Side-chain swaps in a minibinder designed against a bacterial NlpE C-terminal OB domain-containing protein

Target sequence: MKQGLWLVAAITAVGCLEESSRDLDPSSSIEAAERIPTLSGGIVQGILVMGPEVRTFKPCAENTELWAVPVKSILDAYGALTSEPYQPLFVEADSEYEEASRSGPSARYPGQVRLVNLLRAEPVGEGLGCEDSLLGVAYRASGHDPFWHVRVLSDRITLATPEIPSTIFSEAPPMPIDNGWRFEGESDGPETVRLRLELIRASCVDSVSGSLYTWTASLDVGGVVRIGCAWEGALALDRDTGSTSLRTAS

Starting binder sequence: KWIIADNKEELLEKVKEEYKGKDDISGTNFLIYENEDEDGDDDFYDPIFIDDKIKTIEDLEEELK

Computed backbone of the complex, before any changes:
């Protein structure tokens, strides 16, 4: 019995839900549930808009706006990457979905979302934007000159460049380092190419897009070193064992 | 541009430092990320926006009263 939800009062007895008066009919309940984003590991991608009387998050590929509850680091990112109220900012963050508040500004929305850890923030139309490649990824990294993108998976590392859209490296066990990680791998091709990726937890601004990330990246492929930024994916790595698990929202 | 602070006192300090020696602060947007612990969690904070018609530090001081 889901007594704390008072779902029964919202659906079966409209008067019993005086705290959430805006959701008094079945179509509202169905619509709200259908629009609530669910991402593996609690990561969301979407557009944050802030200004007087407006604090909204619109998940990618959805028509639903949620009331946003960002932690301070995400507010700081908004201030760093926008210049005026109501400007949109792309945000990828760990999140916690919450039911519509019974009072206050969130009561006007189908639900609210706490944005609890920033993974990346981008000026709209810059950087990578929305993507659906979160599943099975521990870390992502990218840089320029030329563009490169790396994904660290549970059992392999992938590298994409404009010339070669996918190179797969077998992955050695991840090595924790001071304030970061070292990943190593070798290519599966006829000629062995070695990859080393070092990630350090630190604020990182992409020099081309202006996007803000939470890790720095140093990539060495075959002796060629490239610098970039990195951010976490849906898999958390255990620093003691190197084991993976789904990232918790908080 | 934004100036973000944890409270009114900090906001005013940041504005005075940013605009040291200047009267005109037009075009600056202000946000107070006031910390309220409603239930004992590491809390979400409700940002408070300041009217965008503020042109001088004196205007800001009056608004914050």
């Amino acid at each position: 019995m889901k007594q704390g939800l008072w779902l029964v009062a919202a659906i079966t007895a409209v008067g019993c839900l005086e705290e959430s008066s805006r959701d008094l009919d079945p179509s509202s309940s169905i619509e709200a549930a259908e629009r609530i984003p669910t991402l593996s590991g609690g990561i969301v991608q979407g557009i944050l808009v802030m200004g007087p009387e407006v604090r909204t998050f619109k998940p990618c590929a959805e028509n639903t706006e949620l009331w946003a509850v960002p932690v301070k680091s995400i507010l700081d990112a908004y201030g760093a990457l926008t210049s005026e109220p109501y400007q949109p900012l792309f945000v990828e963050a760990d999140s916690e979905y919450e039911e519509a508040s019974r009072s206050g500004p969130s009561a006007r929305y189908p639900g609210q979302v706490r944005l609890v850890n920033l993974l990346r923030a981008e000026p709209v139309g810059e950087g990578l934007g929305c993507e659906d490649s979160l599943l099975g990824v521990a870390y992502r990294a990218s840089g320029h000159d030329p563009f490169w993108h790396v994904r660290v998976l549970s059992d392999r590392i992938t590298l994409a460049t404009p010339e070669i859209p996918s190179t797969i490296f077998s992955e050695a066990p991840p090595m924790p380092i001071d304030n970061g990680w070292r990943f190593e791998g070798e290519s599966d091709g006829p000629e062995t190419v070695r990859l080393r990726l070092e990630l350090i937890r630190a604020s990182c601004v992409d020099s081309v897009s202006g996007s803000l990330y939470t890790w720095t990246a140093s990539l060495d492929v075959g002796g060629v070193v490239r610098i970039g930024c990195a951010w976490e994916g849906a898999l958390a790595l255990d620093r003691d064992t190197g084991s993976t698990s789904l990232r918790t929202a908080s | 541009k934004w100036i973000i602070a944890d409270n009114k006192e900090e906001l005013l300090e940041k504005v005075k430092e940013e605009y040291k020696g200047k009267d005109d602060i037009s075009g600056t947007n202000f946000l107070i990320y006031e910390n309220e612990d409603e239930d004992g969690d590491d809390d979400f904070y409700d940002p408070i926006f300041i009217d965008d018609k503020i042109k001088t530090i004196e205007d800001l001081e009056e608004e914050l009263k």

All structures and outcomes below were computational predictions, and none was checked by experiment.

The first step combined p.Asp6Asn, p.Asp46Thr and p.Phe49Leu. Binder Asp6 and Asp46 had formed salt bridges with target Lys72 and Arg55, respectively, and Phe49 had rested against target Met50, Gly51 and Pro52. The predicted grip on the target loosened. No reliable pose emerged, possibly because both charge pairs and an aromatic ring disappeared together.

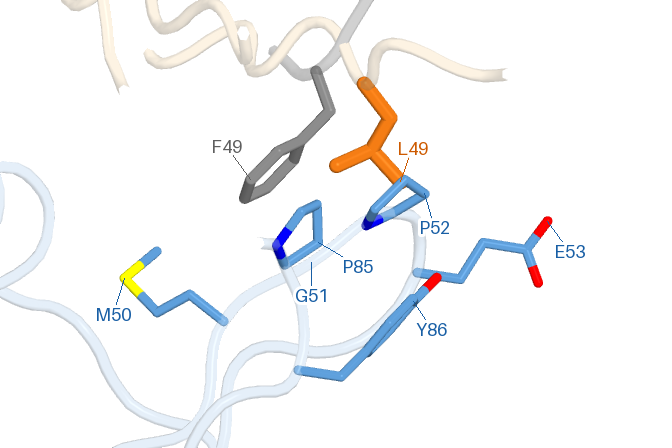
p.Phe49Leu overlaid on the parent pose near target Met50, Gly51 and Pro52, with the old side chain gray, the new one orange and target residues blue. Only one of the repeated predictions is pictured each time, with dashes for its possible hydrogen bonds; the text goes by what most predictions agree on, which may be fewer bonds.

Next came p.Trp2Tyr, p.Tyr33Leu and p.Phe49Val. Trp2, in the binder's first strand, had lain against target Tyr78, Gly79 and Ser83 to Pro85, hydrogen-bonding to Thr82. Binder Tyr33 had contacted target Val71, Lys72 and Leu75. The modelled result was a probable impairment. The binder could not be placed confidently, and the smaller side chains may have covered too little surface.

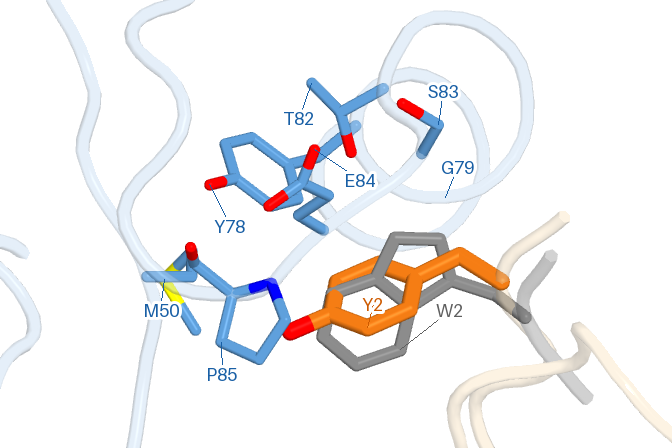
p.Trp2Tyr beside target Tyr78, Gly79 and Thr82 to Pro85.

The third step paired p.Asp46Leu with p.Phe49Leu, replacing the loop residues that faced target Arg55 and Met50 to Pro52. Predicted binding went down. The pose was uncertain, but leucine could supply neither a countercharge nor a flat ring.

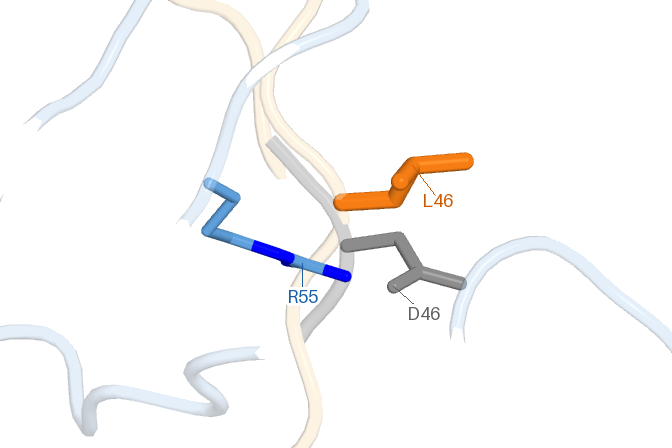
p.Asp46Leu overlaid on the parent pose near target Arg55.

The fourth step introduced p.Ile4Tyr, p.Asp6Trp and p.Tyr45Ile. Binder Ile4 had grazed target Leu75, Asp76 and Gly79, Asp6 had paired with target Lys72, and the Tyr45 backbone had hydrogen-bonded to target Arg55. Per the model, the swaps probably lowered affinity. No dependable pose resulted; crowding against the target helix or the missing charge might have been responsible.

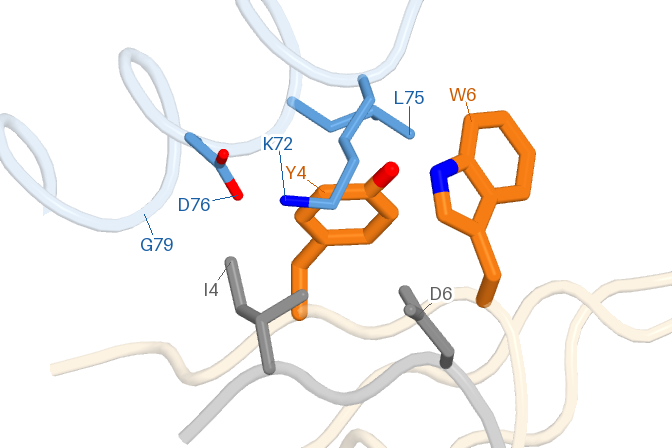
p.Ile4Tyr and p.Asp6Trp near target Lys72, Leu75, Asp76 and Gly79.

The fifth step made p.Phe44Val, at a loop position touching target Val69, and p.Glu58Lys, in a binder helix without sustained target contact. Interaction was predicted to be essentially unaffected, and the parent sequence was kept. Val44 only brushed target Val69, while binder Tyr33 lost a hydrogen bond to the target Lys72 backbone and Pro47 left target Leu75. These contacts apparently mattered little at this stage.

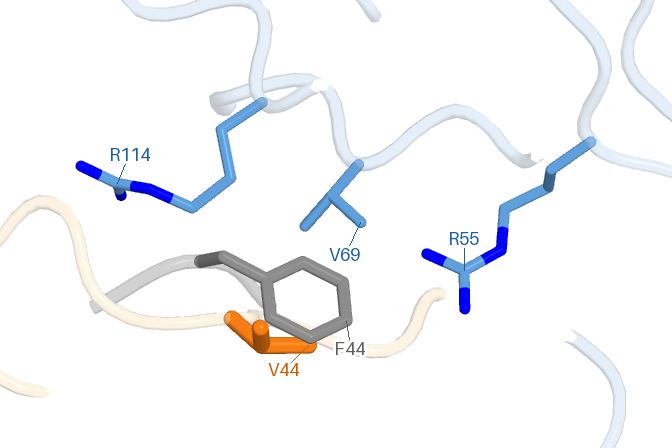
p.Phe44Val near target Arg55, Val69 and Arg114.

The sixth step combined p.Lys1Leu, p.Asn29Thr and p.Tyr33Asp. Binder Lys1 had skimmed target Ser83, Asn29 had bonded to the target Ser83 backbone and touched Pro85, and Tyr33 had covered target Val71, Lys72 and Leu75. The modelled variant engaged the target less strongly than the parent sequence did. Its placement was unresolved, though aspartate seemed poorly suited to a partly nonpolar patch.

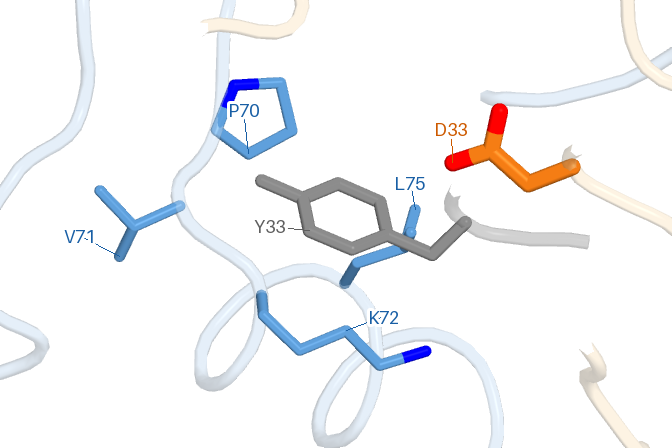
p.Tyr33Asp beside target Pro70, Val71, Lys72 and Leu75.

Then followed p.Ile4Thr, p.Asp41Ala and p.Phe49Lys. Binder Ile4 had lightly touched the target helix, Asp41 had lacked a stable partner, and Phe49 had covered target Met50 to Pro52. The predicted hold weakened. No trustworthy pose was found, perhaps because a charged lysine suited that nonpolar surface poorly.

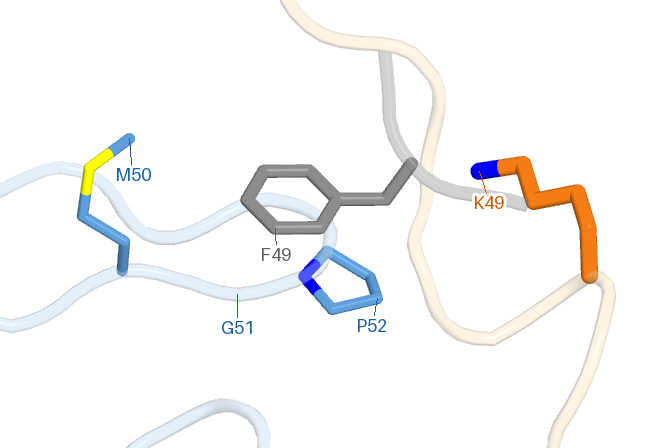
p.Phe49Lys overlaid on the parent pose near target Met50, Gly51 and Pro52.

The eighth step joined p.Lys1Leu, at the terminus grazing target Ser83, with p.Asp46Glu, at the salt bridge to target Arg55. The prediction was a probable wash, so the parent sequence stayed. Binder Leu1 formed a backbone-to-backbone hydrogen bond with target Ser83, while Pro47 lost target Leu75. Glu46 kept the bridge, suggesting that either acidic side chain could serve.

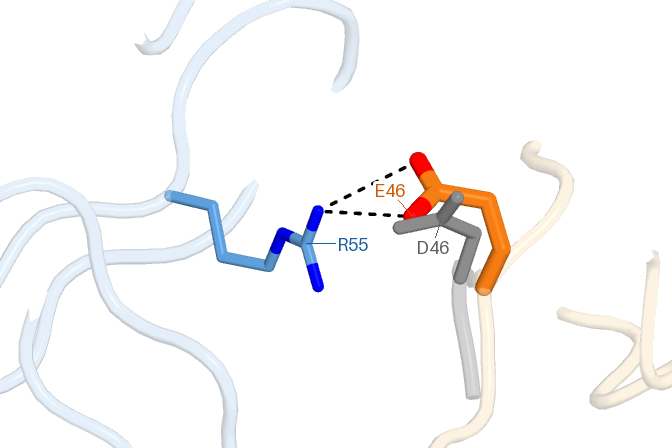
p.Asp46Glu beside target Arg55.

The ninth step brought together p.Lys1Met, p.Ile4Leu and p.Asn29Tyr. Binder Lys1 and Ile4 had made only glancing contacts, while Asn29, in the second strand, had met target Ser83 and Pro85. Predicted binding went up sharply, and this variant became the parent sequence. Binder Met1 bonded to the target Ser83 backbone, Leu4 remained peripheral, and Tyr29 lay against target Glu84 and Pro85, hydrogen-bonding to Glu84. Binder Tyr45 gained target Leu75, while Tyr33 lost its bond to the target Lys72 backbone. Because the Ser83 bond had appeared earlier without net benefit, the new ring was a plausible contributor, although it was not tested alone.

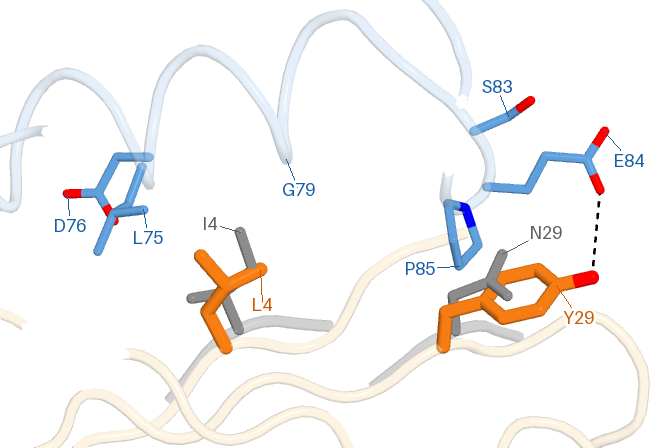
p.Asn29Tyr and p.Ile4Leu near target Leu75, Asp76, Gly79 and Ser83 to Pro85.

The tenth step comprised p.Asp43Asn, p.Asp52Gly and p.Glu61Lys. Of these binder residues, only Asp43 had reached the target, brushing Val71. According to the model, affinity probably rose, and all three swaps were carried forward. Asn43 also grazed target Lys72, while the others remained unengaged. The contacts explained little, but a less acidic binder may have suited this net-negative target.

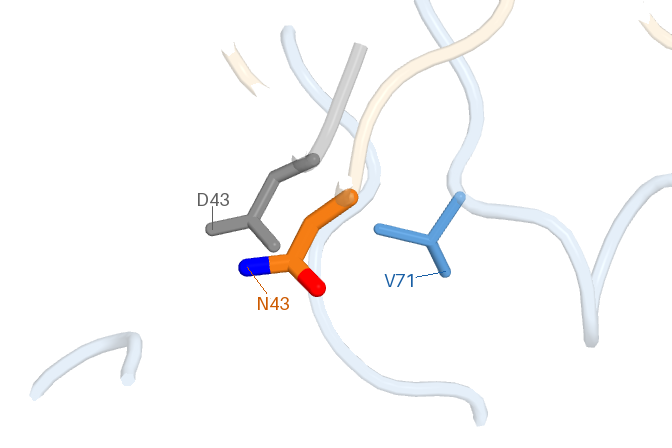
p.Asp43Asn beside target Val71.

Next, p.Trp2Leu and p.Tyr29Leu replaced the rings that had packed against target Glu84 and Pro85 and hydrogen-bonded to Thr82 and Glu84, respectively. Interaction was predicted to be strongly disfavoured. No confident arrangement remained, consistent with this loop needing broad aromatic faces and polar groups, both absent from leucine.

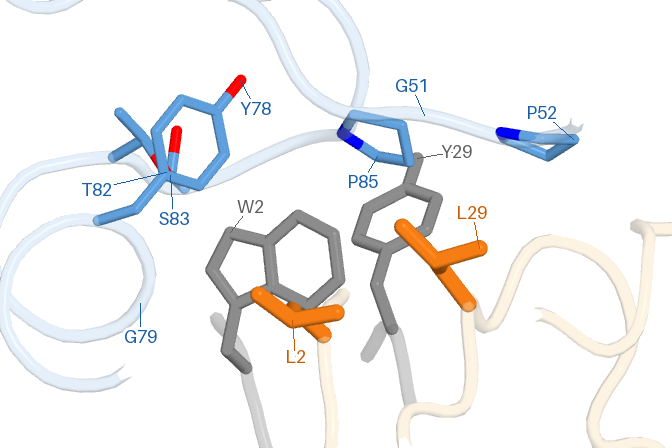
p.Trp2Leu and p.Tyr29Leu near target Tyr78, Gly79, Thr82, Ser83 and Pro85.

The twelfth step made p.Glu34Lys and p.Asp51Asn, at binder loop positions without persistent target contacts. The modelled variant engaged the target more strongly than the parent sequence did, and replaced it. Asn51 settled against target Pro52, while Lys34 stayed free. Binder Glu36 gained a salt bridge with target Arg114, and Tyr45 lost its backbone bond to target Arg55. The new contacts, the reduced negative charge or both may have helped.

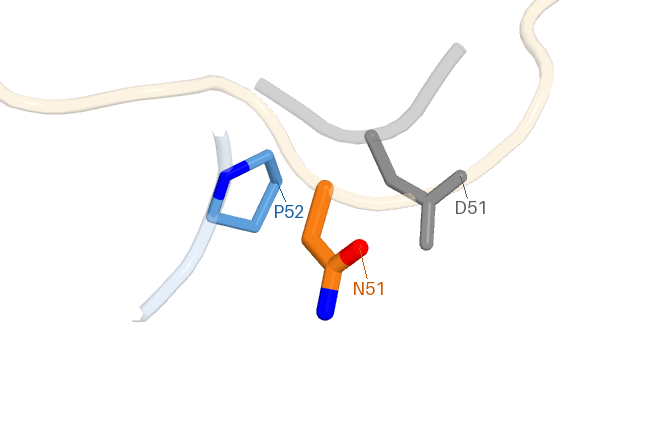
p.Asp51Asn beside target Pro52.

The thirteenth step combined p.Met1Gln, p.Asp6Tyr and p.Asp41Phe. Binder Met1 had bonded to the target Ser83 backbone, Asp6 had paired with target Lys72, and Asp41 had been unengaged. The predicted grip slackened. Gln1 preserved the backbone bond and Phe41 found no partner, while Tyr6 merely packed on target Lys72. The binder's Glu36 bridge and the backbone bond from Tyr45 to target Pro70 also vanished, so lost polar contacts were a likely cause.

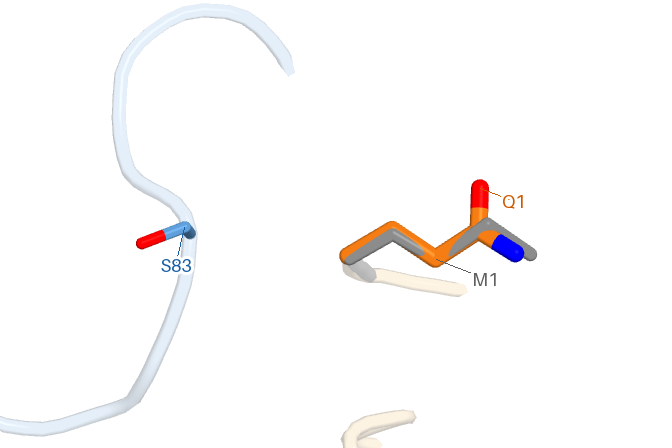
p.Met1Gln beside target Ser83.

Then came p.Asn43Thr and p.Tyr45Lys. Binder Asn43 had skimmed target Pro70 to Lys72, while Tyr45 had bonded to the target Pro70 backbone and packed against Val71, Lys72 and Leu75. The model indicated a probable impairment. Neither new residue held a contact, although binder Leu4 now packed on target Leu75. Losing the ring and placing a positive charge near target Lys72 may have displaced the loop.

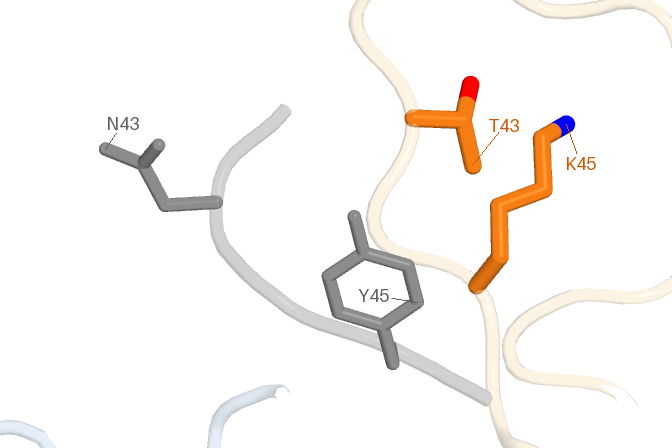
p.Tyr45Lys and p.Asn43Thr, with the parent binder overlaid on the new pose and no target residue near enough to draw.

The fifteenth step introduced p.Met1Pro, p.Glu36Asp and p.Phe44Met. Binder Met1 had bonded to target Ser83, Glu36 had bridged to target Arg114, and Phe44 had contacted target Val69, Val71, Arg114 and Val116. Predicted binding fell. Met44 retained those contacts and added target Pro70, but Pro1 only grazed target Ser83 and Asp36 lost its partner. Proline's restricted backbone and aspartate's shorter reach were plausible causes.

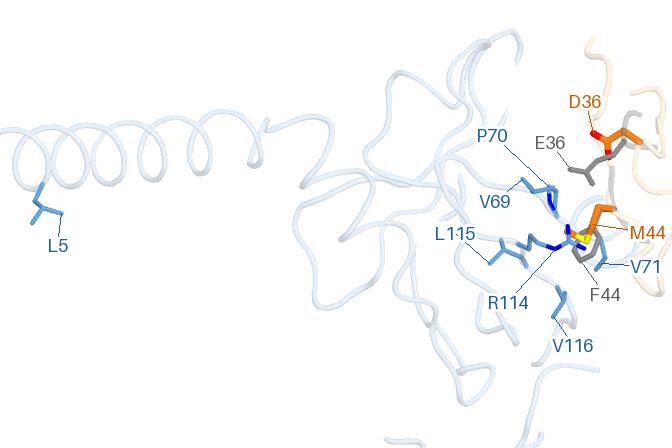
p.Phe44Met and p.Glu36Asp near target Val69 to Val71 and Arg114 to Val116.

The best design carried the swaps from the ninth, tenth and twelfth steps. It had a confidently modelled interface and was predicted to bind far better than the starting design.

Final binder sequence: MWILADNKEELLEKVKEEYKGKDDISGTYFLIYKNEDEDGDDNFYDPIFINGKIKTIEDLKEELK

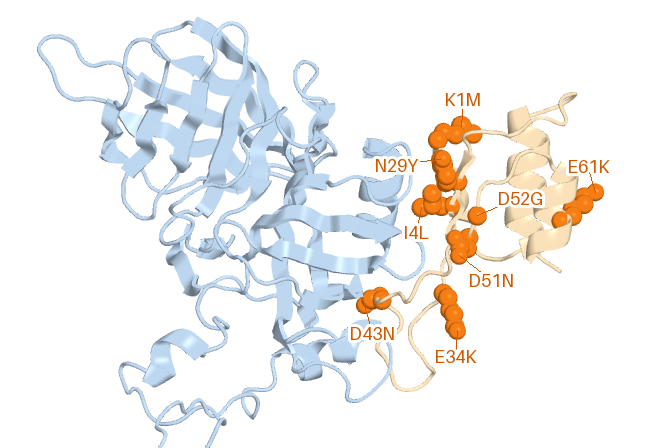
The final complex, with the target pale blue, the binder pale orange and side chains differing from the start shown as orange spheres.

Overall, the predictions favoured aromatic binder residues: Trp2 and Tyr29 against the target's Thr82 to Pro85 loop, Tyr33 and Tyr45 over target Lys72 and Leu75, and Phe49 on target Met50 to Pro52. Nonpolar binder Leu31 and Pro47 also met target Leu75, while Phe44, which appeared more replaceable, covered target Val69, Val71 and Val116. The models favoured acids where they met a positive charge, with binder Asp6 at target Lys72, Glu36 at target Arg114, and Asp46 or Glu46 at target Arg55, alongside fewer acids at several peripheral positions. They argued against shrinking or charging the principal rings, neutralising the paired acids, shortening Glu36 or placing proline at position 1. Because every step combined swaps, these individual preferences remained inferences.